# Reshaping a nanobody interface against CinA

The target is the C-terminal domain of CinA type S from *Klebsiella pneumoniae*.

Target sequence: MTDSELMQLSEKIGRALKARGATVTTAESCTGGWIAKAITDIAGSSAWFERGFVTYSNEAKSQMIGVSEATLRDNGAVSEPVVVEMAIGALRAARADYAISVAASPGRMAAASKSRSARYGSASPA

Starting nanobody, numbered sequentially along the chain: QVQLVESGGGSVQAGGSLRLSCAASGTTLSTYSTGWFRQAPGKEREGVAALITSSGSTYYADSVKGRFTVSLDNAKNTVYLQMNSLKPEDTALYYCAAFYSISVGDIILVLALYWGQGTQVTVSA

Folding the sequences together gives this model.
Amino acid sequence: MTDSELMQLSEKIGRALKARGATVTTAESCTGGWIAKAITDIAGSSAWFERGFVTYSNEAKSQMIGVSEATLRDNGAVSEPVVVEMAIGALRAARADYAISVAASPGRMAAASKSRSARYGSASPA
Amino acid sequence: QVQLVESGGGSVQAGGSLRLSCAASGTTLSTYSTGWFRQAPGKEREGVAALITSSGSTYYADSVKGRFTVSLDNAKNTVYLQMNSLKPEDTALYYCAAFYSISVGDIILVLALYWGQGTQVTVSA
């Protein structure tokens, strides 16, 4: 997807949110805030995006948006249970109508995560 | 395109039980994770339970742990919230939500959506 296509998509999402009088929040890990940047690149985005959360460490996920330490320990940070809890936590903390949450693990995902992804059908901690 | 319709709310005395239902149309819930949220007047909306459908993992807020149970009936395309030992503090409008998950390599993206109008639960002392 080109930068122009991403900007067009973000603008379409923003118009839809504005028309509904709704807000969106984000919870991002190891993306550098890429989702929030795509949202805020649109002029007037403060009408539908007030805040997002960028958390890097497991401690930050727990302290800022309430991800359970047990869930992080048992599933690893790059896991569906953790990313769902990130969305739940962000919705509460931002008082938003919608949430986008994303996790990626820098440097550690190439070999170990590929092995687990190739056996997808049973979750494994990273 | 997903539509979620909550039901099963009502009035009950403290210590009682209720079972909430969230029936889905336009999709198959087994491909989504699902969650239950609640909002009392003058308070923040809070997540109370979630079911990760792909793995069966569950999440519960501390305030409901041990009293509430989330489950999925695939044949009815319906997620349930069994609420036992109800307290006046559980009085709220209860919503269900579906979480759309996408995995691309080592990246997981989740979209949290708001599905409906909710069902009222009132617990009297």

All structures and binding effects here are computed predictions, with nothing measured experimentally.

## The CDR2 and CDR3 margins

Round 1 tries Ser55→Trp/Val104→Asp, in the binder's CDR2 and CDR3 respectively, where neither original residue keeps contact with the target. Computed binding drops sharply. The variant cannot be placed reliably, so no contacts explain the loss, and the starting design remains the running best.

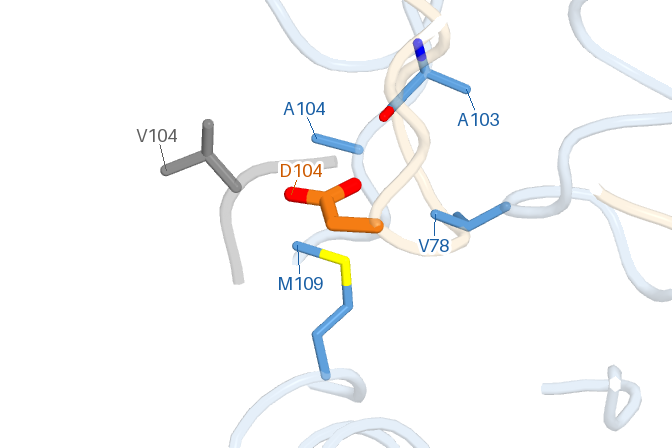
Val104→Asp, overlaid on the earlier pose, with the old side chain gray, the new one orange, and target Val78, Ala103, Ala104 and Met109 blue. The close-ups each come from a single predicted structure, whose polar contacts are dashed; the discussion ignores those that don't recur across predictions.

Round 2 makes Ser55→Trp alone, replacing the same unengaged serine. Computed binding holds level, and the substitution is not kept. The indole lies against target Asn75, Ser79, Glu80 and Pro81, but the pose shifts and binder Phe99 leaves target Val84, perhaps cancelling the gain.

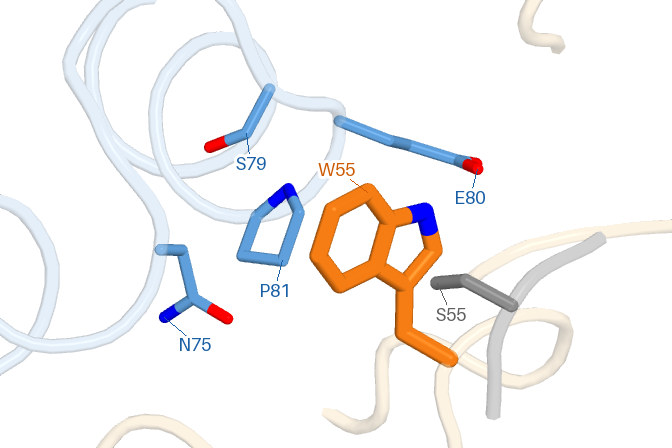
Ser55→Trp beside target Asn75, Ser79, Glu80 and Pro81.

Round 3 brings Gly105→Phe/Ile107→Val to CDR3. The glycine has no lasting partner, while the isoleucine grazes target Val102, Ala103 and Ala104. Computed binding goes far down, and no dependable pose emerges. The loop may need glycine's flexibility, though the two effects cannot be separated.

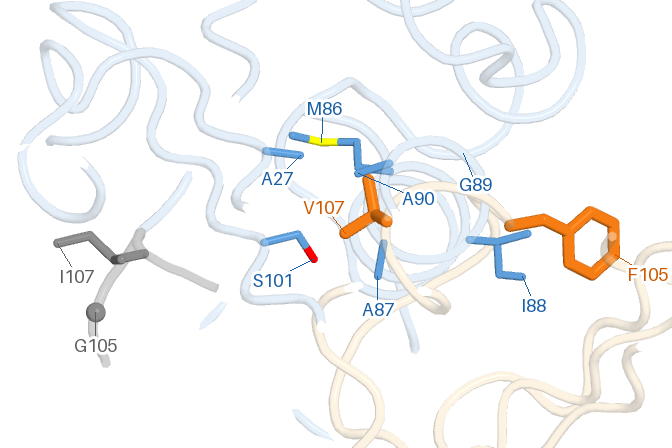
Gly105→Phe/Ile107→Val, overlaid on the earlier pose, with target residues including Ala87, Ile88 and Ser101.

Round 4 tests Ala50→Asp/Ile107→Asp, replacing a CDR2 alanine that brushes target Ile88 and the same loosely seated isoleucine. Computed binding goes down. Binder Asp50 meets target Ile88 and forms a salt bridge with Arg92, while binder Asp107 touches target Ala104 and hydrogen-bonds to the Ser105 backbone. These gains may not repay the cost of stripping water from two carboxylates, and the shifted pose again parts binder Phe99 from target Val84.

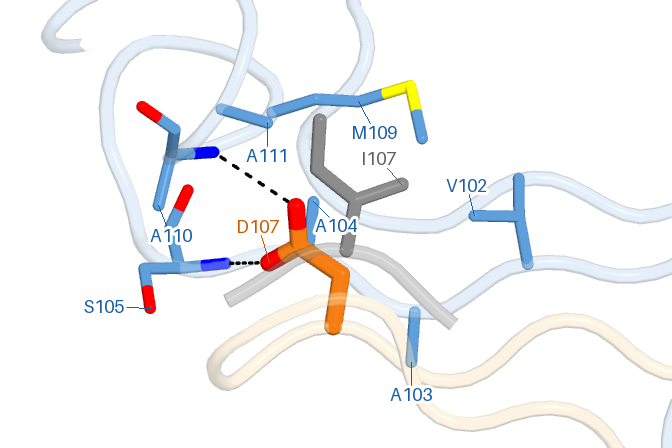
Ile107→Asp near target Val102, Ala103, Ala104 and Ser105.

## Where the target's helix meets its strand

Round 5 combines Ser55→Trp/Ala112→Ile. The serine is unengaged, while the CDR3 alanine rests on target Ala99 and shares a backbone hydrogen bond with it. Computed binding goes up, and both substitutions join the running best.

In a shifted pose, binder Ile112 keeps that bond and reaches target Leu91, Trp55 covers the same patch as in round 2, and framework Trp115 meets target Tyr98. Since Trp55 alone changes little, the isoleucine appears to make the difference, possibly together with it, by extending nonpolar contact from strand to helix.

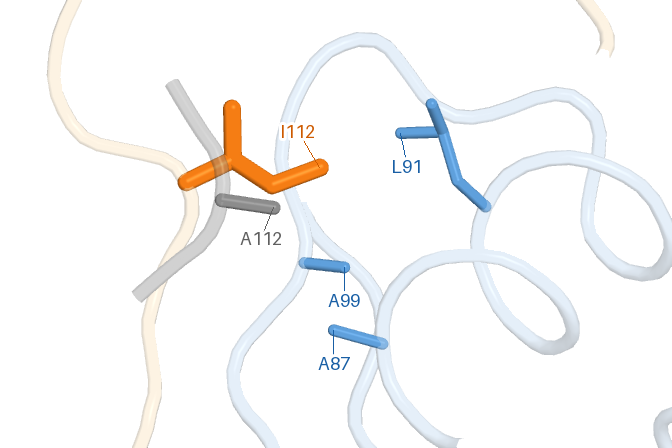
Ala112→Ile with target Ala87, Leu91 and Ala99.

Round 6 introduces Ser54→Ile/Gly105→Pro. The CDR2 serine hydrogen-bonds to target Glu80, and the glycine now skims target Arg108. The result is a steep fall in computed binding. Neither new residue holds a contact, the pose moves, and binder Ser33 also loses its bond to Glu80. Removing a hydroxyl and stiffening the loop could both contribute.

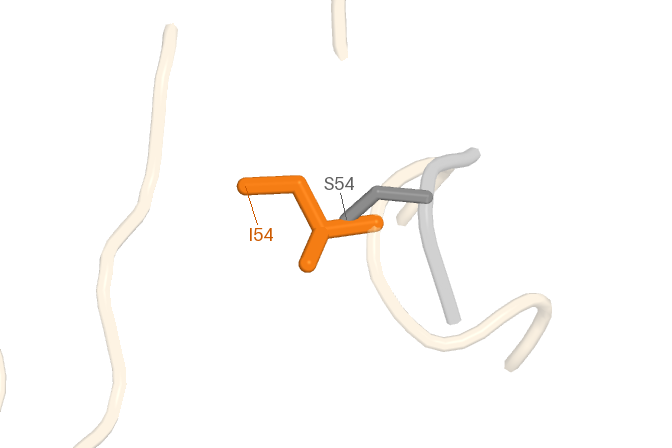
Ser54→Ile, with the old binder overlaid on the new pose and no target residue near enough to draw.

Round 7 makes Phe99→Met/Ile107→Leu in CDR3. The phenylalanine lies against target Val84 and Ile88, while the isoleucine only skirts target Val102 through Ala104 and Arg108. Computed binding rises, and the pair is carried forward.

Binder Met99 retains target Val84, binder Leu107 settles against target Val102 and Ala104, and binder Ile112 gains target Ala87 and Ala99. A flexible methionine and a differently branched leucine may fit more snugly, outweighing losses such as the salt bridge from binder Glu44 to target Arg92. Neither can be credited alone.

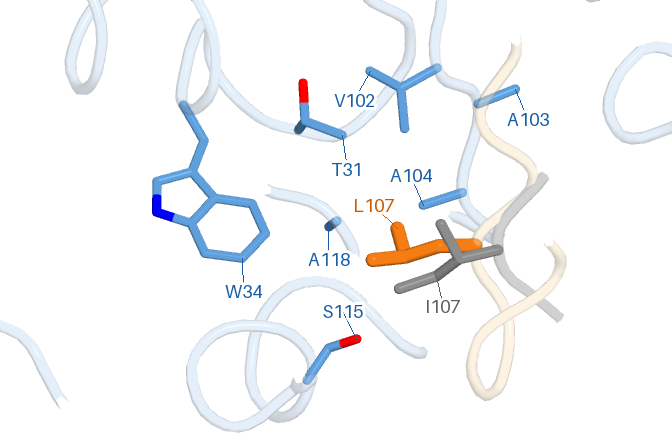
Ile107→Leu among target Trp34, Val102, Ala103 and Ala104.

## CDR3 along the target strand

Round 8 tries Leu107→Gly/Tyr114→Glu. The leucine sits against target Val102 and Ala104, whereas the tyrosine has no regular partner. Computed binding declines. Binder Glu114 pairs with target Arg20, but binder Gly107 makes only glancing contact, and its neighbor Ile108 loses target Val78. The salt bridge probably cannot replace the missing nonpolar packing.

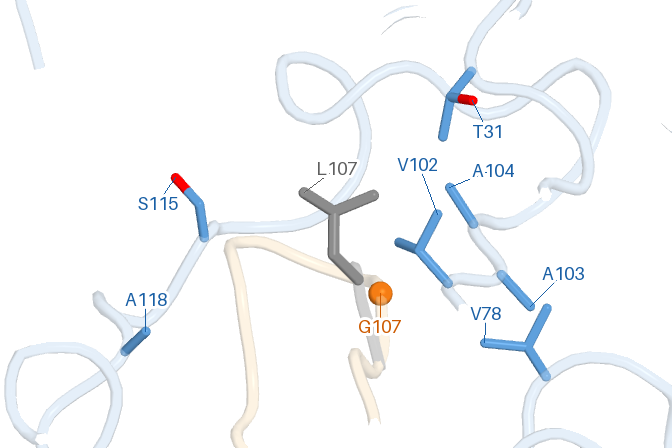
Leu107→Gly near target Val78, Val102, Ala103 and Ala104.

In round 9, Val104→Tyr/Leu113→Arg replaces an unengaged valine and a leucine that just reaches target Tyr98. Computed binding is essentially unchanged, so the running best stands. The tyrosine finds no partner and the arginine merely brushes Tyr98, which suggests that extra bulk does little without contact.

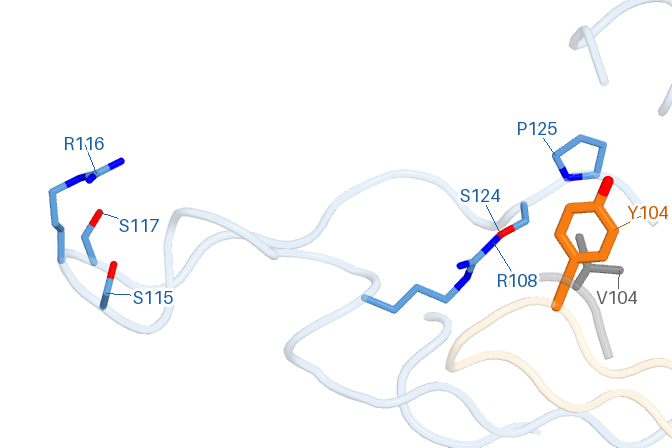
Val104→Tyr with target Arg108, Ser115, Arg116 and Ser117.

Round 10 tests Leu109→Trp, where the leucine contacts target Val102. Computed binding stays about where it was, and leucine is retained. The tryptophan adds target Ile35 and Ile100, so there seems to be room for it, but the contacts do not explain why nothing is gained.

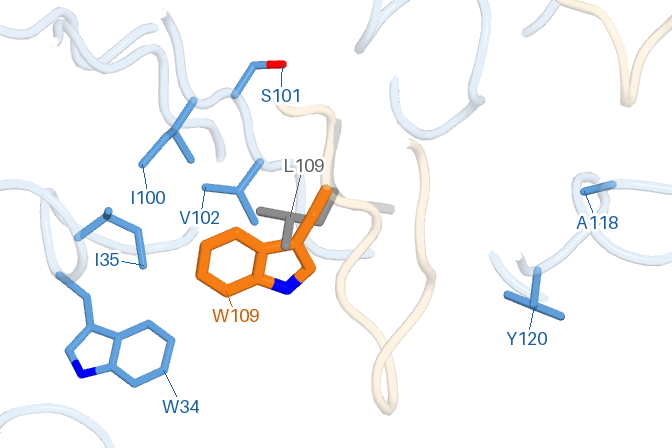
Leu109→Trp beside target Ile35, Ile100 and Val102.

## The helix face around target Glu80

Round 11 pairs Tyr59→Leu/Leu107→Asp. The CDR2 tyrosine covers target Glu85 and Ile88, and the leucine covers target Val102 and Ala104. Computed binding goes down. Binder Leu59 trades target Ile88 for Pro81, while binder Asp107 gives up target Val102 and forms a salt bridge with Arg108. As in round 4, aspartate may suit this largely nonpolar site poorly, though neither round isolates it.

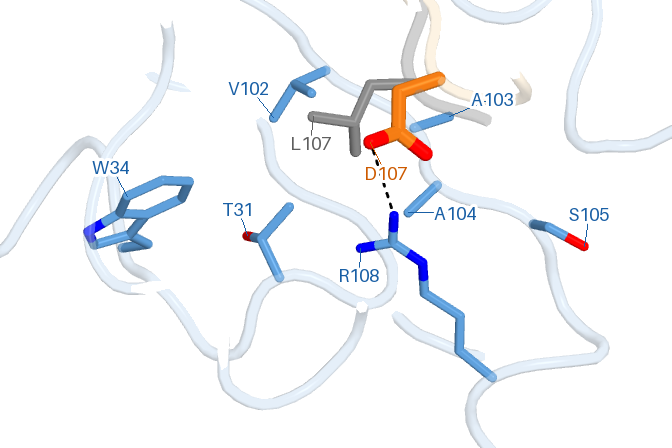
Leu107→Asp with target Trp34, Val102, Ala104 and Arg108.

Round 12 makes Trp55→Asp/Val110→Ile. The tryptophan spans target Asn75 and Ser79 through Pro81; the CDR3 valine touches target Val83 and Val84 and pairs with the Ser101 backbone. This lowers computed binding. The isoleucine keeps the valine's contacts and adds target Glu80, but the aspartate scarcely reaches the surface. Losing the indole, placing an acid near Glu80 or crowding CDR3 could each be responsible.

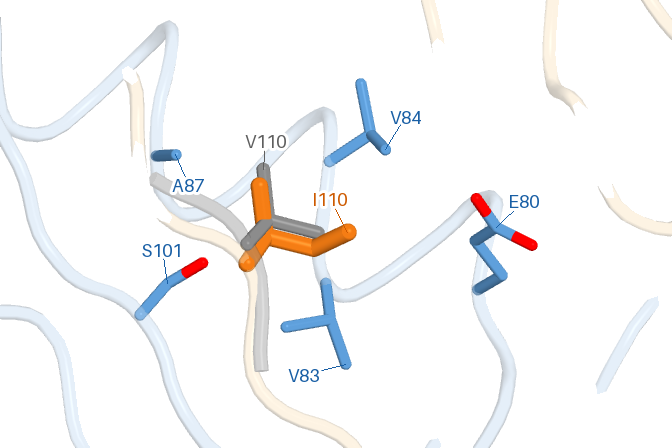
Val110→Ile against target Glu80, Val83, Val84 and Ser101.

Round 13 applies Trp55→Ser/Ser101→Tyr, changing that same tryptophan and a CDR3 serine that hydrogen-bonds to target Glu80. Computed binding plunges. The tyrosine touches Glu80 without the hydrogen bond, and binder Ser55 leaves most of the tryptophan's patch uncovered. Both changes plausibly loosen the hold on this end of the helix.

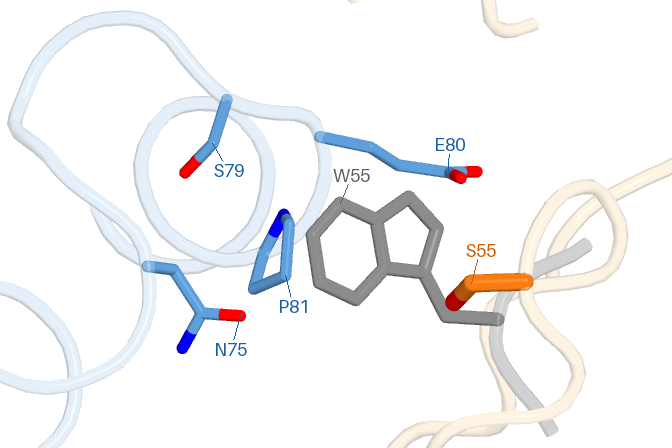
Trp55→Ser near target Asn75, Ser79, Glu80 and Pro81.

Round 14 tries Ser101→Tyr/Leu107→Ile, replacing the serine bonded to target Glu80 and the leucine resting on target Val102 and Ala104. Again, computed binding goes far down. The hydrogen bond disappears, and the isoleucine makes only faint contacts. Two large losses sharing binder Tyr101 suggest that a small hydroxyl-bearing side chain fits better, although the tyrosine is never tested alone.

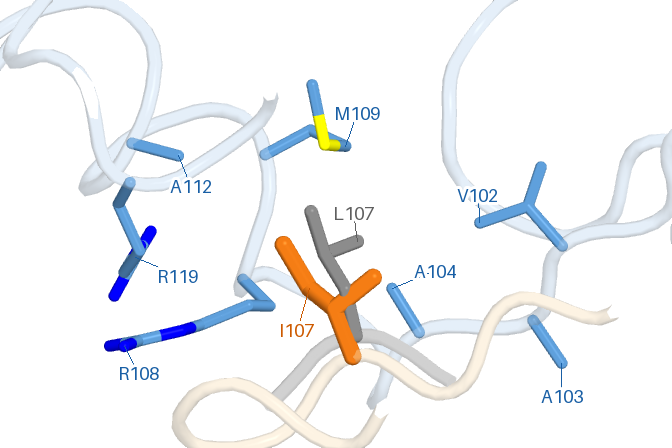
Leu107→Ile with target Val102, Ala103, Ala104, Arg108 and Arg119.

## The CDR3 tip and neighboring target loops

Round 15 makes Val104→Asp alone, at a valine that still lacks a steady partner. Computed binding goes up, giving a new running best. The aspartate forms a salt bridge with target Arg108, and binder Asp106 gains a backbone hydrogen bond to target Ser105. This charge pair likely helps because it sacrifices no packing.

Binder Trp55 and Asp104 together fared badly in round 1, so their effect apparently depends on the substitutions adopted since at binder positions 99, 107 and 112.

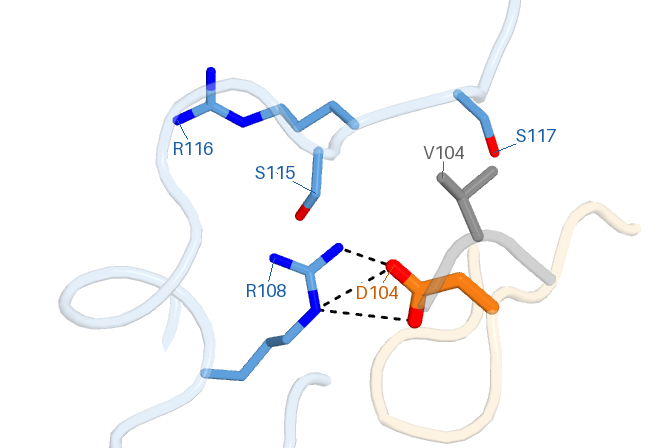
Val104→Asp with target Arg108, Ser115, Arg116 and Ser117.

Round 16 tests Ile108→Val. The isoleucine nestles against target Val78, Ser79, Glu80 and Val83 and pairs with the Ala103 backbone. Computed binding hardly moves, and isoleucine stays. Valine preserves all these contacts, so the extra carbon seems dispensable, although binder Leu107 loses touch with target Trp34.

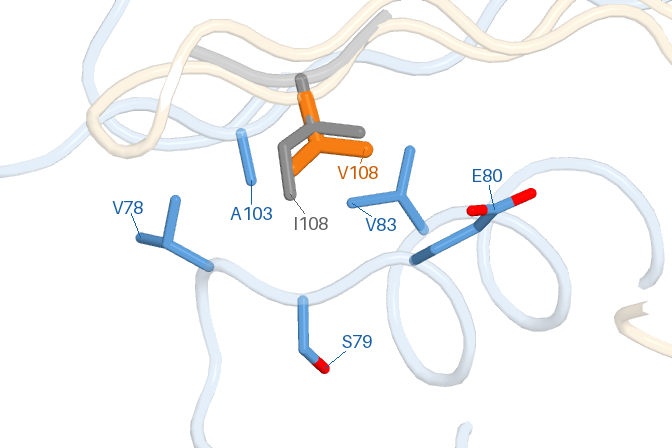
Ile108→Val among target Val78, Ser79, Glu80, Val83 and Ala103.

## The whole interface

The best design overall comes from round 15 and carries Ser55→Trp/Phe99→Met/Val104→Asp/Ile107→Leu/Ala112→Ile. Its computed binding is far above that of the starting nanobody, and its interface is confidently predicted.

Final sequence: QVQLVESGGGSVQAGGSLRLSCAASGTTLSTYSTGWFRQAPGKEREGVAALITSWGSTYYADSVKGRFTVSLDNAKNTVYLQMNSLKPEDTALYYCAAMYSISDGDLILVLILYWGQGTQVTVSA

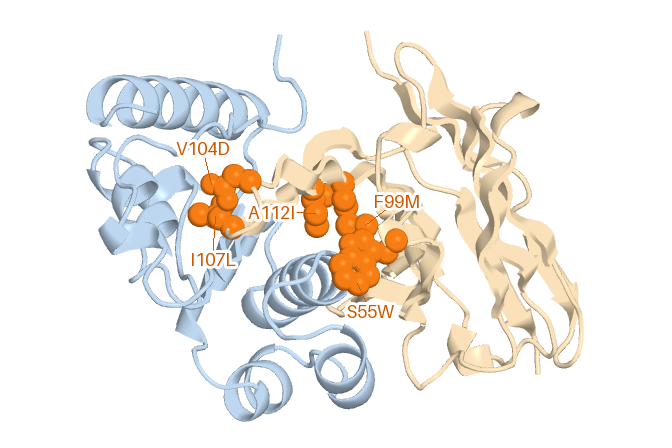
The final complex, with the target pale blue, the binder pale orange and the side chains that differ from the start as orange spheres.

The predictions favor a CDR3 that pairs with the target strand through the backbones of binder positions 108, 110 and 112, with aliphatic side chains reaching onto the helix. Binder Leu107 adds nonpolar contact around target Val102, while Phe37, Ile52, Tyr59 and Met99 of the binder cover the helix face. Around target Glu80, the favored arrangement is small hydrogen-bond donors at binder positions 33, 54 and 101, with Trp55 alongside. With this packing in place, an acid at binder position 104 complements target Arg108.

Mostly on the evidence of paired substitutions, the predictions disfavor bulky replacements for binder Ser54, Ser101 or Gly105, shrinking Trp55, and aspartate or glycine at position 107. They also disfavor salt bridges gained at the expense of existing packing.